# Designing a minibinder against a Microbacterium ACT domain-containing protein

The target is an ACT domain-containing protein from Microbacterium.

Target sequence: MSAHVVEVVITGHLGPTLSCALDRYDVADRDDGTTSITGLLEDRSELRGLLGVLDDLDIEVVSVNRVTPA

Starting binder: PPFPFNDEHALRAIMDYARDQGLLDLFLKVLRAFVGEDPEAVTEEEVEEIIRLLERALREAPPSNERLRRLLRVTIEDAKRLKEAVRRARAQ

All structures and binding effects here are computed, not measured, and could be mistaken.

1. Is the binder's His9→Asp mutant predicted to strengthen or weaken binding to the target? It is predicted to strengthen it, and it replaces the starting binder as the reference, the best design so far. Position 9 lies in a loop, where neither side chain keeps in contact with the target. Nearby, however, the binder's Asp7 no longer sits close to the target's Asp23. Separating those negative charges may account for the gain.

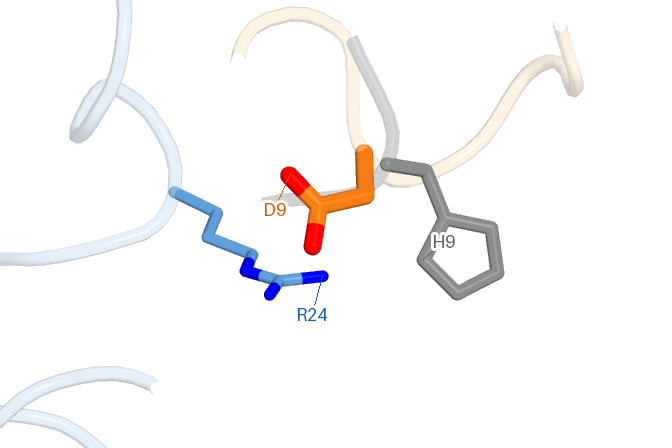
His9→Asp and the target's Arg24, with the old side chain gray, the new one orange and the target residue blue. These views use one predicted model apiece and draw its polar contacts as dashes; the text follows the consensus of the predictions, so the two can differ.

2. Would ordering Thr75→Ser/Asp78→Glu give us a better binder than we have now? No, it is predicted to be worse, so the reference stands. In helix 4, Thr75 rests against the target's Thr17, which serine, lacking a methyl group, only grazes. Asp78 lies against the target's Pro16 and hydrogen-bonds to the backbone and side chain of Thr17, while glutamate here keeps just the Pro16 contact. Either loss could matter, and this mutant cannot separate them.

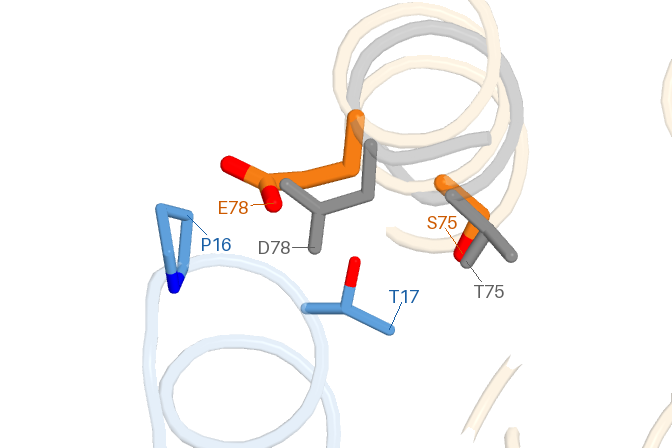
Thr75→Ser/Asp78→Glu with the target's Pro16 and Thr17.

3. Does Phe5→Tyr affect how the binder binds the target? It doesn't appear to: predicted binding is about the same, and the reference is unchanged. The replacement adds a hydroxyl to an aromatic ring in a loop. Neither ring makes lasting contact with the target, so the new group presumably has no partner there.

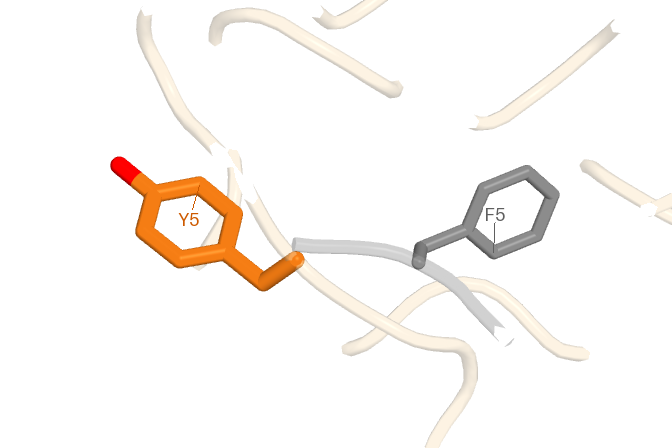
Phe5→Tyr, with no target residue near enough to draw.

4. What would you expect if Arg67→Leu/Arg81→Met were applied to the binder? Expect weaker binding, so neither replacement is kept. In helix 4, Arg67 forms a salt bridge with the target's Asp23, and Arg81 brushes the target's Pro16. Their uncharged replacements have no stable contacts. The binder's Asp7 now meets the target's Ala21 and Leu22 and hydrogen-bonds to the Asp23 backbone, apparently without making up the difference. The lost salt bridge is a plausible cause, though the replacements are not tested separately.

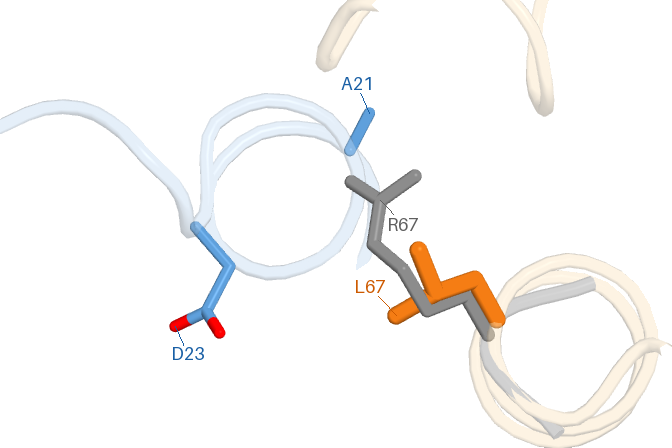
Arg67→Leu with the target's Ala21 and Asp23.

5. Is Thr75→Ser on its own predicted to strengthen or weaken binding? It is predicted to weaken it, and Thr75 stays. Once again, a snug contact with the target's Thr17 dwindles to a light touch. Serine retains the hydroxyl, which suggests that threonine's methyl group fills useful space. This replacement could also explain the decline of mutant 2.

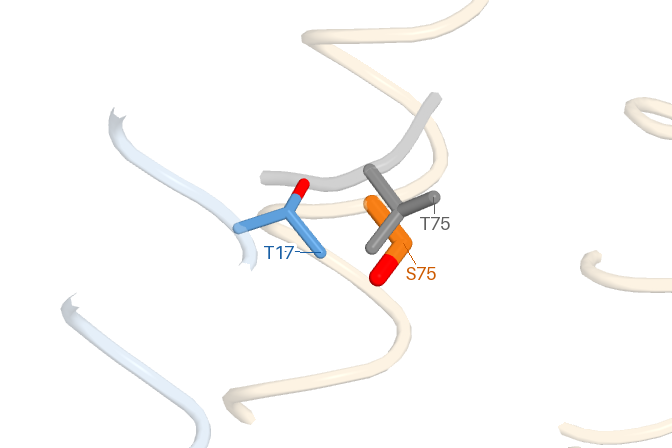
Thr75→Ser with the target's Thr17.

6. Would ordering Leu28→Pro give us a better binder? No, it is predicted to be far worse, and the reference stands. Leu28, in helix 2, makes only glancing contact with the target's Leu57, yet the proline mutant cannot be placed reliably on the target. The cause is probably structural: proline lacks a backbone amide hydrogen and tends to break helices, and this helix carries the binder's interface residues Leu31, Arg32, Phe34 and Val35.

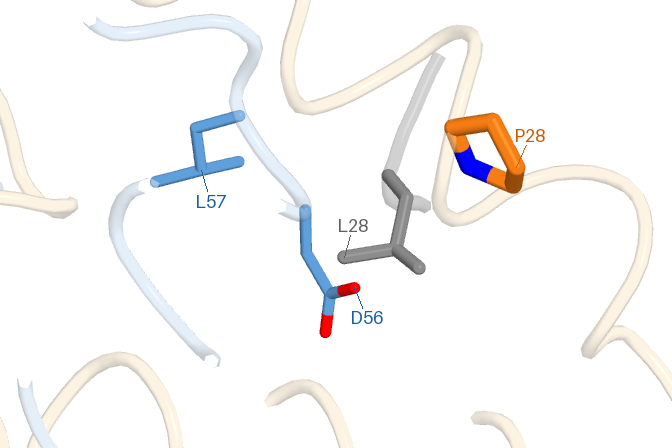
Leu28→Pro laid onto the reference's pose, with the target's Asp56 and Leu57.

7. Does Asp78→Trp affect binding to the target? It seems to: predicted binding weakens greatly, and the replacement is dropped. Aspartate's small carboxylate accepts hydrogen bonds from the target's Thr17 while nestling against Pro16. With tryptophan, no trustworthy binding arrangement emerges. Its bulky ring cannot accept those bonds and may not fit at the start of this target helix.

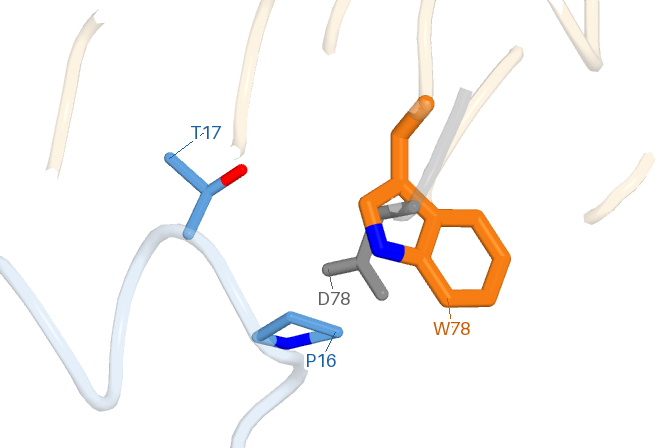
Asp78→Trp with the target's Pro16 and Thr17.

8. What would you expect from Val30→Ile/Asp78→Glu? Expect stronger binding, probably, and this mutant becomes the reference. Position 30, in helix 2, has no regular target contact before or after. Glu78 retains aspartate's contact with the target's Pro16 and, unlike in mutant 2, the hydrogen bonds to Thr17's backbone and side chain. Elsewhere, the binder's Val35 loses touch with the target's Leu18. These contacts don't explain the gain, and neither replacement can take the credit alone.

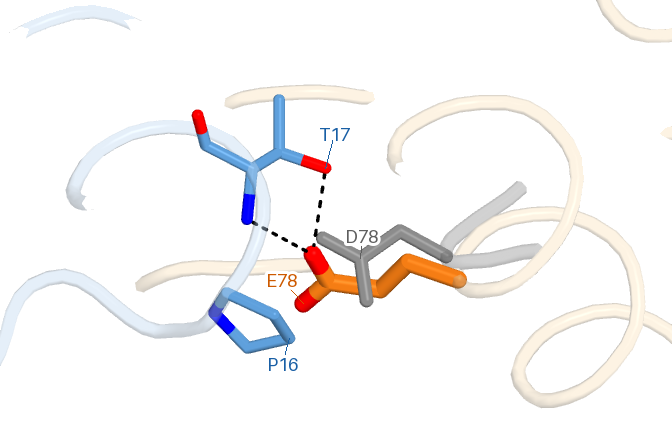
Asp78→Glu with the target's Pro16 and Thr17.

9. Is Glu78→His predicted to strengthen or weaken binding? It is predicted to weaken it sharply, so Glu78 remains. Glutamate sits against the target's Pro16 and hydrogen-bonds to Thr17, whereas the histidine mutant's position on the target is uncertain. Histidine can form hydrogen bonds, but its mostly neutral ring is probably a poor substitute for a carboxylate at the start of a helix, where exposed backbone amides favor negative charge.

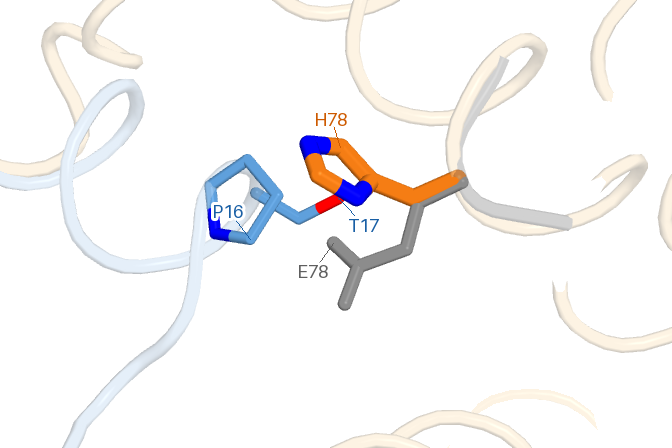
Glu78→His laid onto the reference's pose, with the target's Pro16 and Thr17.

10. Would ordering Arg32→Lys/Arg67→Tyr improve on the reference? No, the prediction is a much worse binder, and both replacements are discarded. Arg32, in helix 2, hydrogen-bonds to the backbone of the target's Asp56, lies along Leu57 and forms a salt bridge with Asp58. The binder's Arg67 pairs with the target's Asp23. The mutant yields no dependable complex for comparison. Lysine keeps the charge but lacks arginine's broad hydrogen-bonding head, and tyrosine gives up the charge, so either could be responsible.

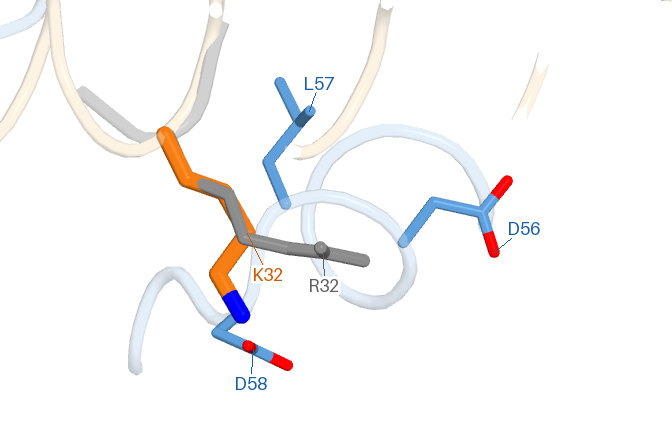
Arg32→Lys laid onto the reference's pose, with the target's Asp56, Leu57 and Asp58.

11. Does Glu77→Asp affect how the binder binds? It doesn't appear to: modelled binding is roughly unchanged, and the reference keeps Glu77. Although it neighbors Glu78 in helix 4, position 77 does not consistently reach the target with either side chain. Shortening it while preserving its charge seems to matter little.

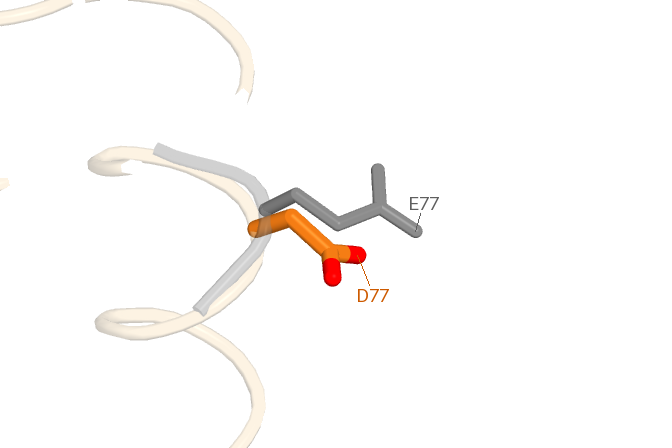
Glu77→Asp, with no target residue near enough to draw.

12. What would you expect if Glu78→Met were tested against the target? Expect much weaker binding, so the reference stands. Methionine is flexible and close to glutamate in size, but it has no carboxylate to offer the target's Thr17, and the mutant finds no convincing placement. Together with the tryptophan and histidine results, this suggests that filling the space beside the target's Pro16 is not enough without an acidic group.

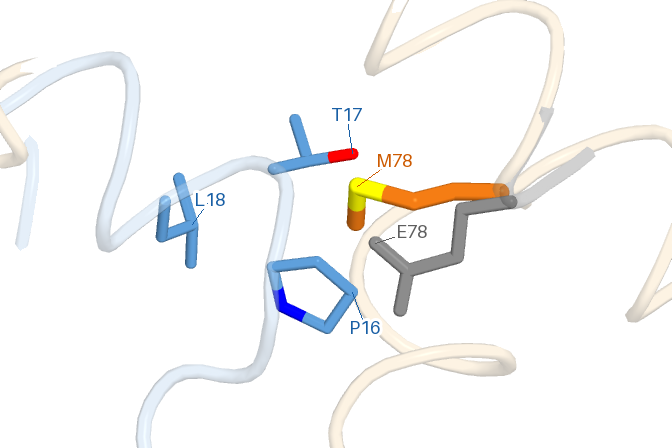
Glu78→Met laid onto the reference's pose, with the target's Pro16, Thr17 and Leu18.

13. Is Arg32→Gln/Val35→Leu predicted to strengthen or weaken binding? It is predicted to weaken it severely, and it is not kept. In the reference, Arg32 engages the target's Asp56, Leu57 and Asp58, while Val35 rests on the target's Ile59. In the mutant, the binder moves. Gln32 contacts the target's Leu41, Arg44, Ser45 and Leu47 and hydrogen-bonds to the backbones of Asp43, Arg44, Leu47 and Arg48. Leu35's backbone bonds to the target's Arg66. Losing the salt bridge or enlarging position 35 may unsettle the original fit, and the new contacts apparently do not compensate.

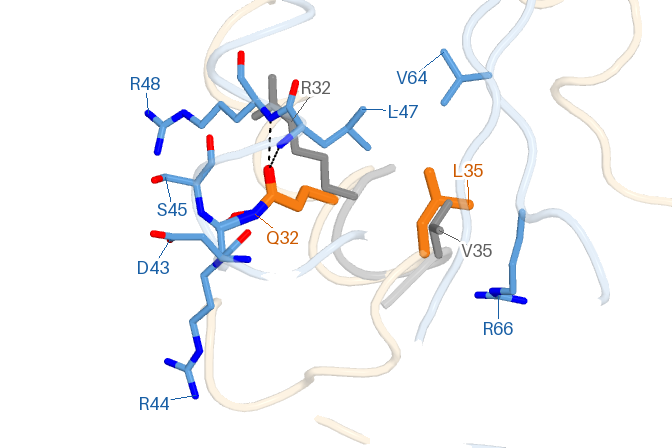
Arg32→Gln/Val35→Leu, with the reference laid onto the mutant's pose beside the target's Asp43, Arg44, Ser45, Leu47, Arg48, Val64 and Arg66.

14. Would ordering Pro1→Ser/Glu66→Arg give us a better binder than we have now? Yes, it is predicted to be better, and it becomes the reference. Neither the binder's first residue nor its position 66, in helix 4, holds a target contact before or after, so contacts offer no explanation. Switching from negative to positive charge beside the binder's Arg67 might suit the target's Asp23 at a distance, but that is conjecture, and the serine could also contribute.

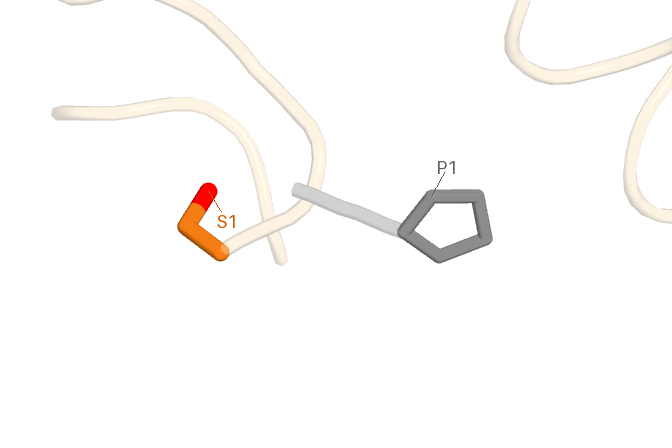
Pro1→Ser, with the reference laid onto the mutant's pose and no target residue near enough to draw.

15. Does Leu71→Ile affect binding to the target? It seems to: predicted binding weakens, and Leu71 stays. From helix 4, leucine spans the target's Thr17, Cys20 and Ala21. Isoleucine, which branches closer to the backbone, keeps Cys20 and Ala21 but misses Thr17. The binder's Arg32 gains close contact with the target's Asp58, and Arg67 adds a hydrogen bond to the target's Ala21 backbone, yet the fit against Thr17 appears to matter more.

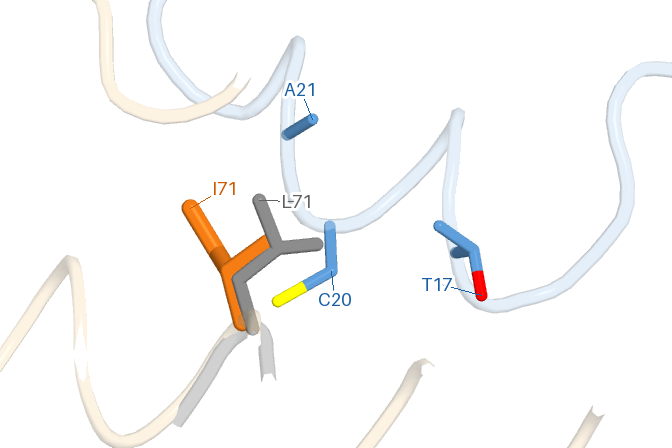
Leu71→Ile with the target's Thr17, Cys20 and Ala21.

16. What would you expect if Val35→Met were applied to the binder? Expect far weaker binding, so Val35 is retained. Valine, in helix 2, contacts the target's Ile59, and the longer methionine reaches both Ile59 and Leu18. The contacts therefore don't explain the drop. Methionine may crowd the site or pay a price for fixing its flexible chain in place, and a preference for a compact residue would also fit mutant 13.

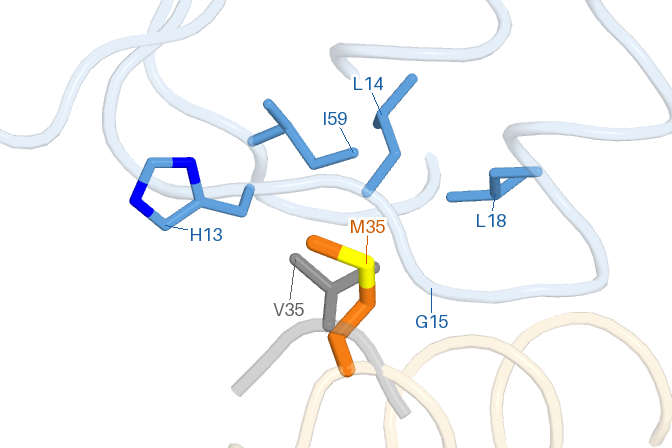
Val35→Met with the target's His13, Leu14, Gly15, Leu18 and Ile59.

The best design overall is mutant 14, which carries Pro1→Ser/His9→Asp/Val30→Ile/Glu66→Arg/Asp78→Glu. It is predicted to bind far better than the starting binder, and its interface is modelled with confidence.

Final binder: SPFPFNDEDALRAIMDYARDQGLLDLFLKILRAFVGEDPEAVTEEEVEEIIRLLERALREAPPSNRRLRRLLRVTIEEAKRLKEAVRRARAQ

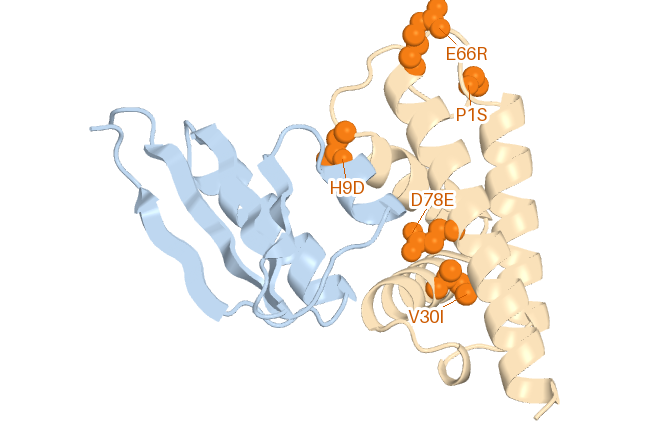
The final complex, with the target pale blue, the binder pale orange and side chains that differ from the start as orange spheres.

The predictions favor a binder that presents helices 2 and 4 to this target. On helix 4, position 78 needs an acid, aspartate or glutamate, to hydrogen-bond with the target's Thr17. Leucine at 71 and threonine at 75 fit against that same residue, and even their close relatives isoleucine and serine fare worse. Arginines at 67 and 70 complement the target's Asp23. On helix 2, the favored residues are arginine at 32, facing the target's Asp56 to Asp58, and a compact valine at 35, against the target's Ile59. The evidence for Arg32 and Arg67 comes only from paired replacements, while Arg70 and the binder's hydrophobic contacts at Leu11, Leu31, Phe34 and Val74 are never varied.

The predictions argue against proline at 28, non-acidic residues at 78, longer side chains at 35 and giving up the salt bridges. They favor preserving the chemistry of the interface while exploring around it, since every improved mutant includes a replacement outside the contact surface.